The starting design was a 120-residue nanobody modelled against a mycolyltransferase from Mycobacteriales. It lay across a target helix, touching it with framework residues as well as all three CDRs, while the stretch at the end of CDR2 paired with a neighbouring target strand.

Target sequence: MAFEVTGAIGDHYNEAGGASSPLGEPTSAEQDAPNGGKFQEFTGGVIYFKLPTGAKTVYGAIRLAWEAEGGAGGRLGYPTTDEQDIDGGKISQFENGSISYSIADDAVTVNA

Starting nanobody: EVQLVESGGGVVQPGGSLRLSCAASGFPFSIHDMIWYRQAAGIERELIAAIDSLGKKAYVDSVKGRFTISRDNSENTMYLQMNSLRAEDTGLYYCATTEEIPSSHFEFYWGQGTLVTVSS

Backbone model:
Amino acid sequence: MAFEVTGAIGDHYNEAGGASSPLGEPTSAEQDAPNGGKFQEFTGGVIYFKLPTGAKTVYGAIRLAWEAEGGAGGRLGYPTTDEQDIDGGKISQFENGSISYSIADDAVTVNA
Amino acid sequence: EVQLVESGGGVVQPGGSLRLSCAASGFPFSIHDMIWYRQAAGIERELIAAIDSLGKKAYVDSVKGRFTISRDNSENTMYLQMNSLRAEDTGLYYCATTEEIPSSHFEFYWGQGTLVTVSS
């Protein structure tokens, strides 16, 4: 079943390269998220949207840990950045903290 | 109905090992993310490890290298191998899962926990 990717989430998805990006194809329609946001699921990750920060992508081990903390409705809240490269790993910023992933350690660190 | 039953807890000495199990039923286990938490006395539950439906794993730094999460989808069971145990690992260990993807709600279902005590 094909899903459309529209609005602010769609703009962000297309800017990242759409289906050619690490996100891949959408696997759900756009859905409501806690505290007035929206989200949409993809093969490779998820995009969450809430004003004022806008649409942000969460991937991989950081996504898994973030969802385990309750996701957008949990103690960290919505992503405020896309996943960013750092020396030796990745990091995503959230409303109330961050999650980093170390390639060498194959481990996440939750900083709230 | 969703049921999660943890087992394998006990009393061990520092440096020892335990293997925890989480037997799951009442939901399509193979497509759900599974999570281990622990709760020490007087502290909120903390994430320690998670494993998604494809076997991708996440660990918090304090357990990386000592704990290994795994799953057996044919047995509807998640495991936590805990090695090199320390006193600060003492606590009640819970398995959990989240609500299935089509829902707009993030809802956690928890087991009752299994107690791990690391004491000399």

All structures and all shifts in binding were computational predictions, and none was checked by experiment. Numbering is sequential along each chain rather than by an antibody scheme, and residues belong to the nanobody unless marked as the target's.

On the helix, D33, A50 and A58 gathered around target L64, while I35, L47 and F108 covered target A68, whose backbone formed a hydrogen bond with Y37. Y59 and D61 made main-chain hydrogen bonds with target V108 in the strand. Each variant was built on the current lead, initially this design, and compared with it.

The H105→G variant, in CDR3, was predicted to perform far better than the starting design. The histidine had made no stable contact, and the glycine only grazed target P34. New contacts appeared elsewhere: D52 rested against target L64, E100 hydrogen-bonded to target Y48, and the S103 backbone paired with that of target D32. Glycine allows backbone angles that other residues disfavor, so it may have let the loop settle against the target. This variant became the current lead.

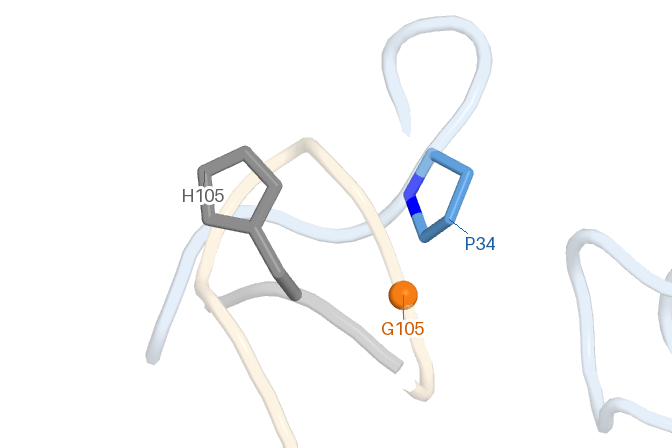
H105→G near target P34, with the old side chain in gray, the new residue in orange and target residues in blue. Throughout, dashed lines are the polar contacts of just the one model drawn; some don't hold up in repeat predictions, and the text doesn't count them.

For I51→Y, in CDR2, predicted affinity declined from that of the current lead. Both residues had only marginal contact with target L64, so the contacts did not explain the loss. This position usually faces into the nanobody fold, where a larger ring might have fitted poorly. I51 was retained.

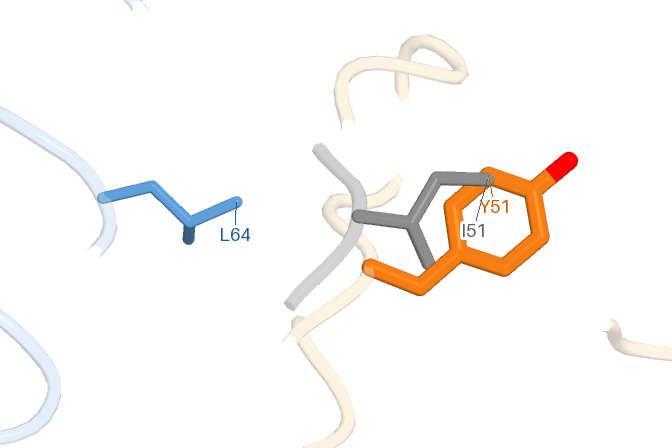
I51→Y beside target L64.

The expected effect of S104→E, in CDR3, was stronger binding. Glutamate, like serine, only brushed target P34. The change added length and a negative charge at the edge of the interface, but no new contact accounted for the gain. It was carried forward.

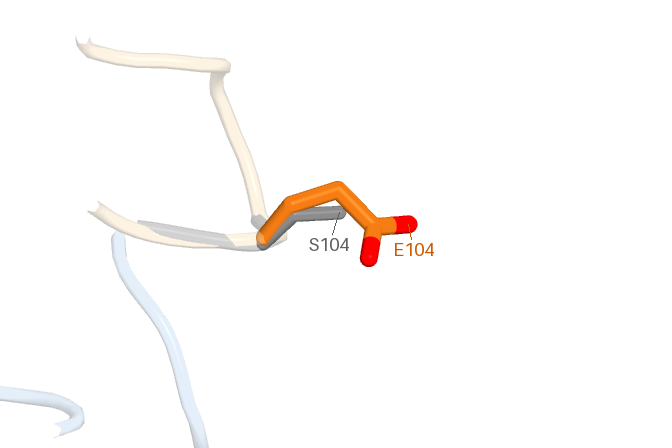
S104→E, with no target residue near enough to be shown.

The K56→I variant, in CDR2, showed better predicted binding. Lysine had lain against target G60, and isoleucine kept that contact while also reaching target L64. A branched hydrocarbon probably suited this nonpolar patch at the start of the helix better than a long, charged side chain. The change joined the current lead.

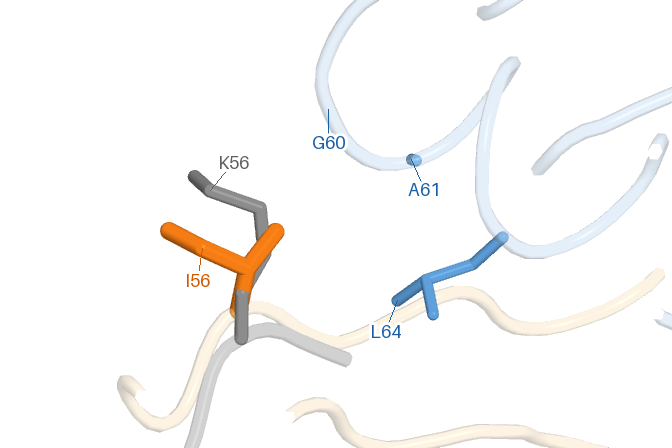
K56→I with target G60, A61 and L64.

E100→V and F108→N were evaluated together in CDR3, and the computed verdict was a large loss. Valine still touched target F39 and removed a negative charge near target E41, but gave up the hydrogen bond to target Y48. F108 had covered target A68 and G70 at the end of the helix, whereas the small, polar asparagine found no lasting partner. K64 gained a contact with target A107. Losing the aromatic cover was a plausible cause, although the pair did not separate the two effects. Neither change was kept.

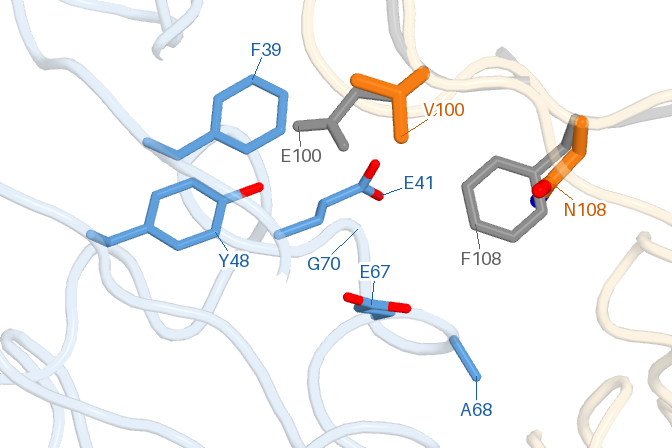
E100→V and F108→N with target F39, E41, Y48, E67, A68 and G70.

The E100→D variant was predicted to perform on par with the current lead. The shorter acid stayed against target F39 and near the like charge of target E41, but no longer bonded to target Y48. That hydrogen bond therefore appeared dispensable. The lead kept its glutamate.

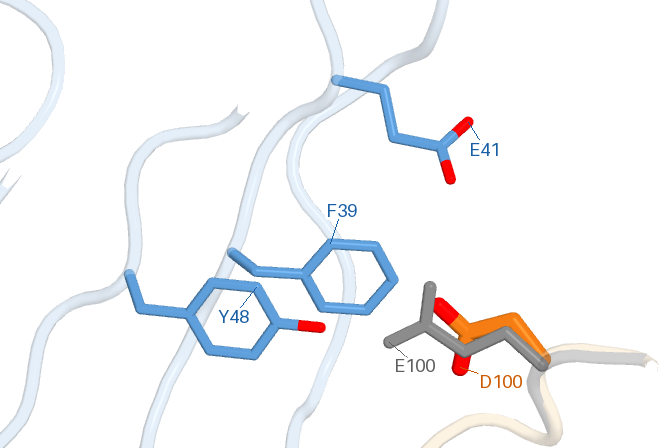
E100→D with target F39, E41 and Y48.

With S103→K, in CDR3, computed affinity did not depart from that of the current lead. Lysine preserved the main-chain hydrogen bond with target D32 and also leaned against that residue, without forming a salt bridge. The extra contact seemed to add little, and the change was not adopted.

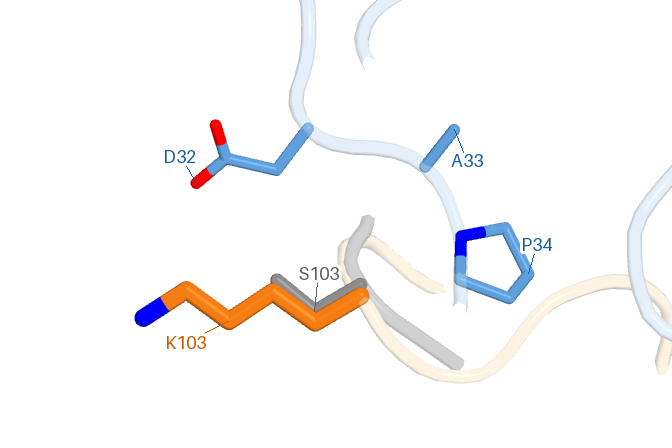
S103→K alongside target D32, A33 and P34.

The predicted effect of E100→G was much weaker binding. Glycine lost both the contact with target F39 and the bond to target Y48, leaving no persistent contact. Since aspartate had done without that bond, the likelier cost was the missing side chain against target F39, perhaps together with a looser loop. The variant was set aside.

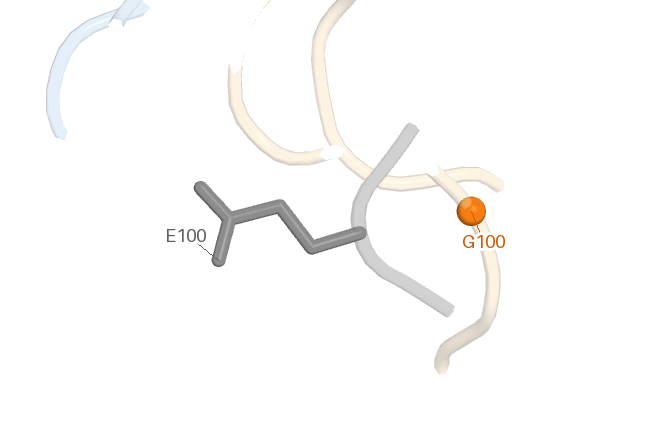
E100→G, with the earlier nanobody superimposed on the new pose and no target residue close enough to be drawn.

The S103→G variant showed essentially unchanged binding in the model. The hydrogen bond with target D32 survived removal of the side chain, as it involved only backbone atoms. The serine hydroxyl thus seemed to contribute little, though serine stayed in the lead.

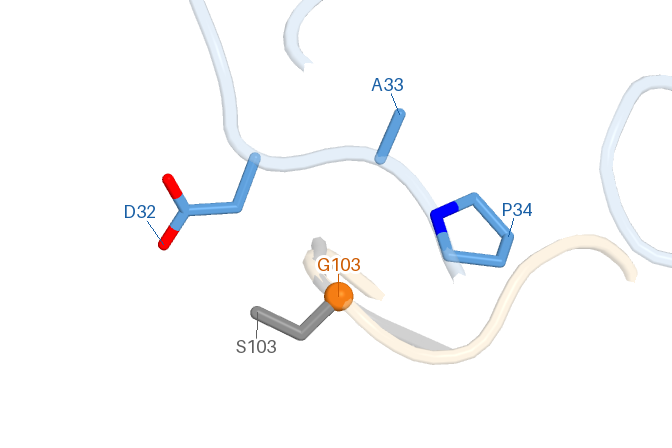
S103→G alongside target D32, A33 and P34.

For F106→H, in CDR3, the computed verdict was neutral. Phenylalanine had rested on target E67 and G71, while histidine touched only target E67 and formed a hydrogen bond with it. Elsewhere, E100 lost its bond to target Y48 and replaced D33 as the acid close to target E67. These gains and losses may have cancelled, and the change was not taken up.

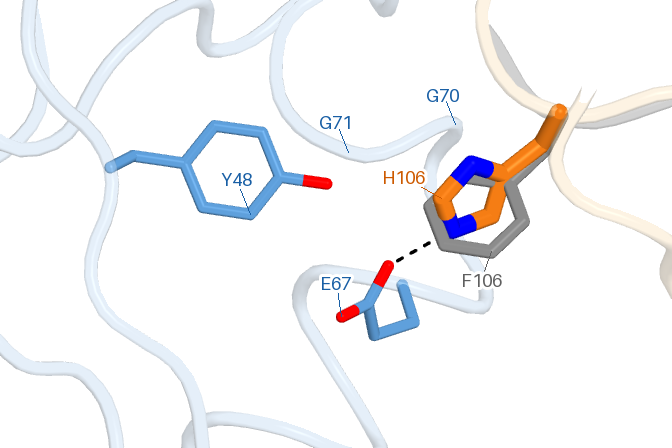
F106→H with target Y48, E67, G70 and G71.

A variant combining A58→L in CDR2 with S103→P in CDR3 was predicted to perform worse than the current lead. Alanine had fitted against target A61 and L64, whereas leucine met target L64, A65 and V108, and nearby I56 lost its contact with target G60. Proline, which has no backbone amide hydrogen, touched target D32 without the main-chain bond. New contacts from P102 to target Q31 and F39, and from K64 to target A107, did not compensate. Either crowding at the helix or the missing bond could have been responsible on this evidence, and both changes were dropped.

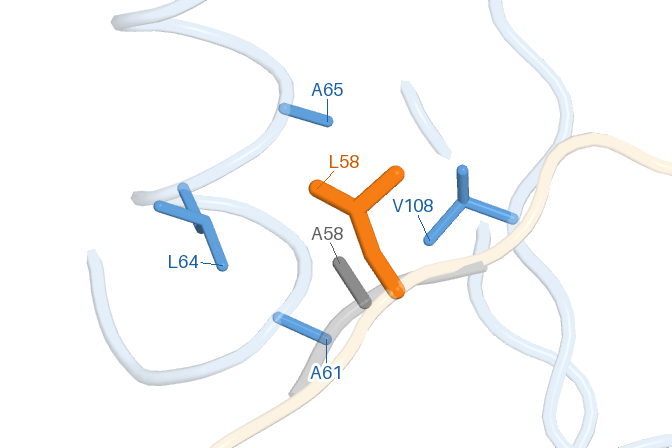
A58→L with target A61, L64, A65 and V108.

For E100→H together with F106→I, predicted affinity improved over the current lead. Histidine maintained the contact with target F39 and, although it lacked the bond to target Y48, removed the negative charge beside target E41. Isoleucine stayed against target E67 but no longer reached target G71. Relieving charge repulsion while still covering target F39 was a reasonable explanation, but neither change was tested alone. Both were carried forward.

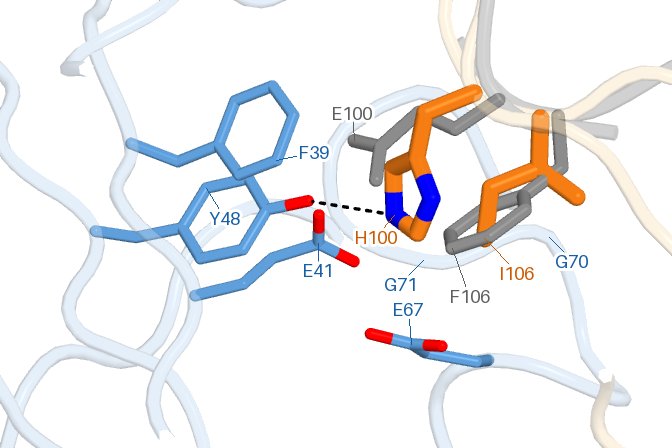
E100→H and F106→I with target F39, E41, Y48, E67, G70 and G71.

E104→D was expected to make binding neither stronger nor weaker. Both acids made only glancing contact with target P34, suggesting that their difference in length mattered little at this peripheral site. Glutamate was retained.

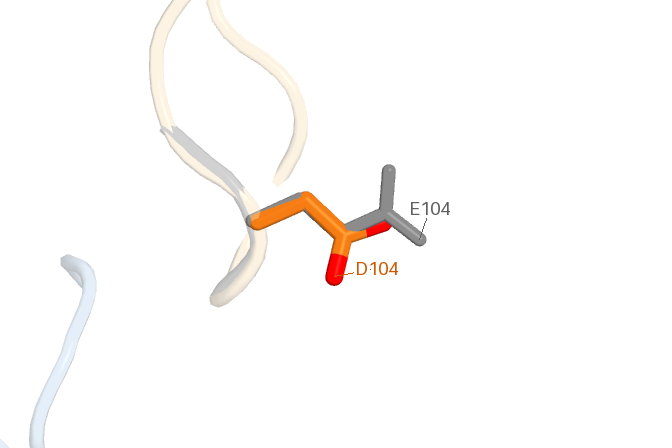
E104→D, with no target residue near enough to be shown.

The I56→T variant showed about the same predicted binding as the current lead. In that lead, isoleucine contacted only target G60, while threonine touched target G60 and L64. Both residues are uncharged and branched at the β-carbon, so the earlier advantage over lysine may have reflected shape or loss of charge more than hydrophobicity. I56 remained in place.

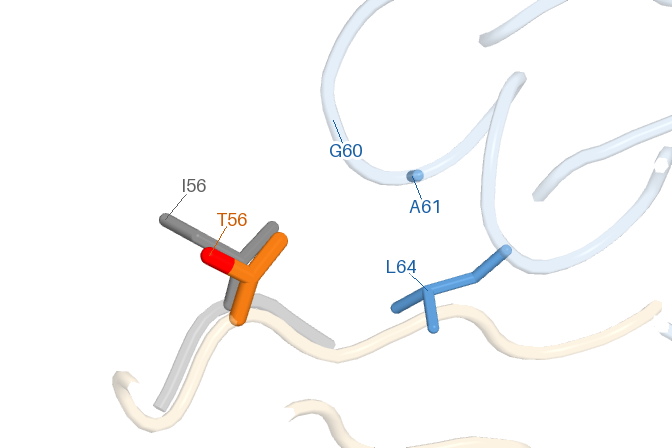
I56→T with target G60, A61 and L64.

S103→F was evaluated, and the predicted result was neutral. Phenylalanine lay against target D32 while the backbone hydrogen bond persisted. A nonpolar ring probably had little to gain from an acidic neighbour, and the lead was left as it was.

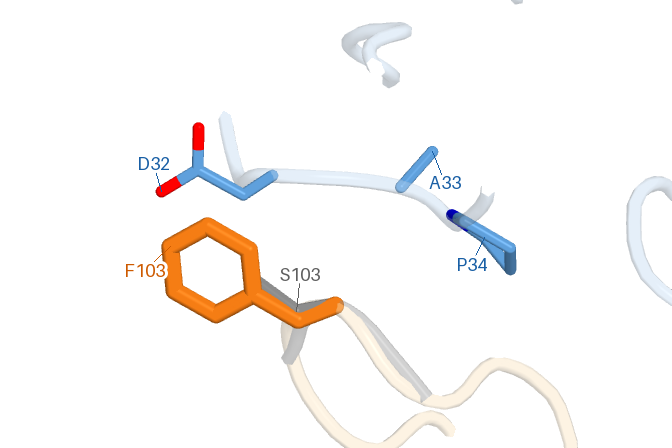
S103→F alongside target D32, A33 and P34.

The S103→G variant, now built on the lead carrying H100 and I106, was predicted to perform on par with it. The backbone again paired with target D32, so the nearby changes had apparently created no need for a side chain here. Glycine was not adopted.

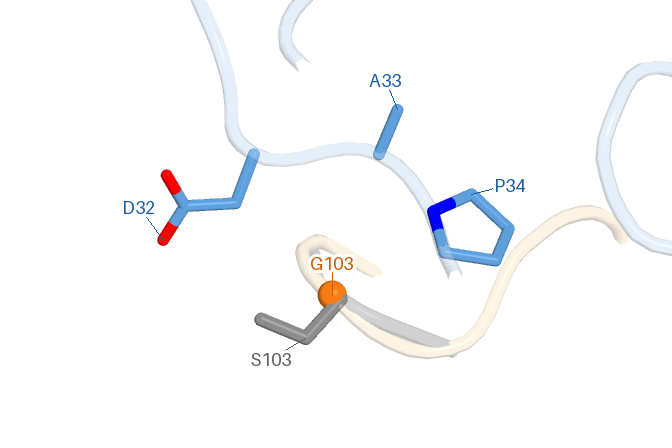
S103→G in the later lead, with target D32, A33 and P34.

With S103→Y, modelled affinity stayed level with the current lead. Tyrosine kept the main-chain bond, rested against target D32 and made a further hydrogen bond to it. Such bonds often yield little where they compete with water, which may have applied here. Serine was kept.

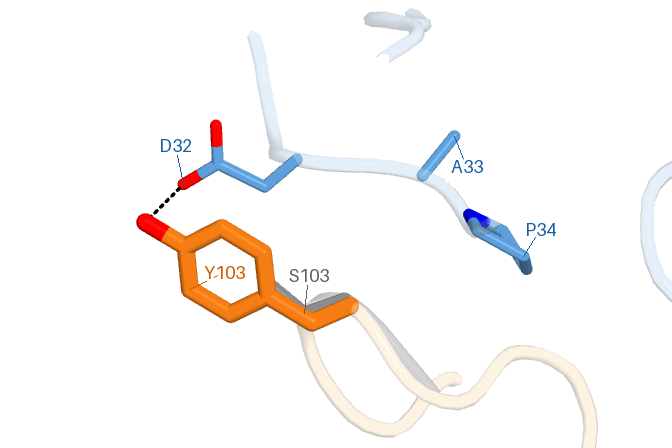
S103→Y alongside target D32, A33 and P34.

The predicted effect of S103→P alone was that binding became neither stronger nor weaker. Proline touched target D32 but lost the backbone bond, and P102 gained a contact with target Q31. Even that bond therefore seemed replaceable. This pointed to A58→L as the likelier cause of the earlier paired loss, although the lead had changed in between. Proline was not carried forward.

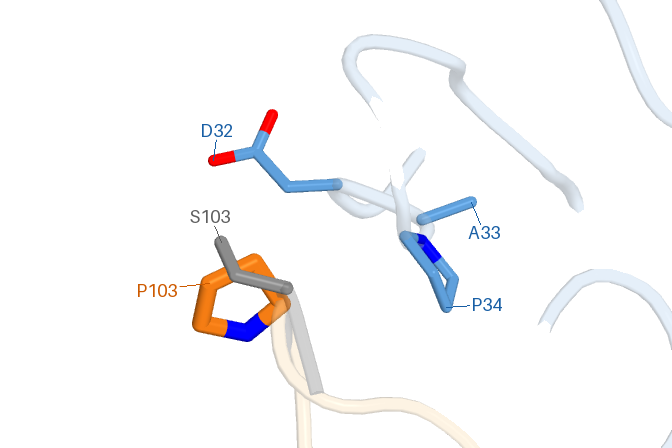
S103→P alongside target D32, A33 and P34.

The best design overall carried K56→I, E100→H, S104→E, H105→G and F106→I. It was predicted to bind far better than the starting design, and its interface was modelled with confidence.

Final nanobody: EVQLVESGGGVVQPGGSLRLSCAASGFPFSIHDMIWYRQAAGIERELIAAIDSLGIKAYVDSVKGRFTISRDNSENTMYLQMNSLRAEDTGLYYCATTEHIPSEGIEFYWGQGTLVTVSS

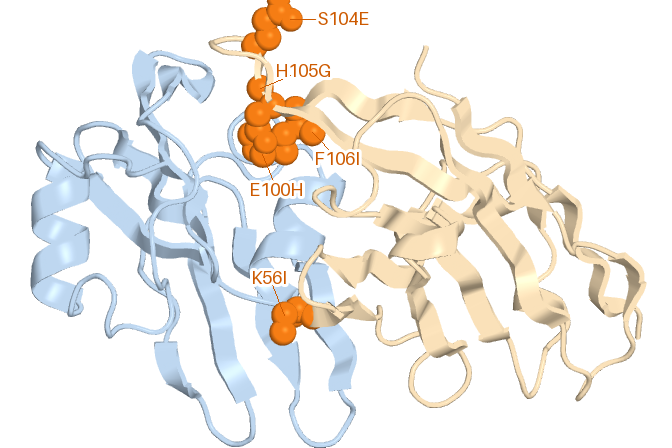
The final complex, with the target in pale blue, the nanobody in pale orange and the side chains that differ from the start as orange spheres.

Taken together, the predictions favored a binder that covered the target helix with a close-fitting, largely nonpolar surface: A50 and A58 at target L64, I35, L47 and F108 at target A68, and an uncharged, branched residue at position 56 beside target G60. Polar contacts surrounded this patch in the final model. Y37 bonded to the backbone of target A68, Y59 and D61 paired with target V108, and salt bridges joined D33 and D52 to target R63 and K64 to target D105, although none of these was probed by a change.

In CDR3, the predictions favored glycine at 105, an acid at 104 and a side chain at 100 that reached target F39, with histidine there and isoleucine at 106 the best combination tried. Position 103 tolerated small, charged, aromatic and cyclic residues without benefit. The predictions argued against glycine at 100 and tyrosine at 51 and, less certainly because the evidence came from paired changes, against added bulk at 58 or a small polar residue in place of F108.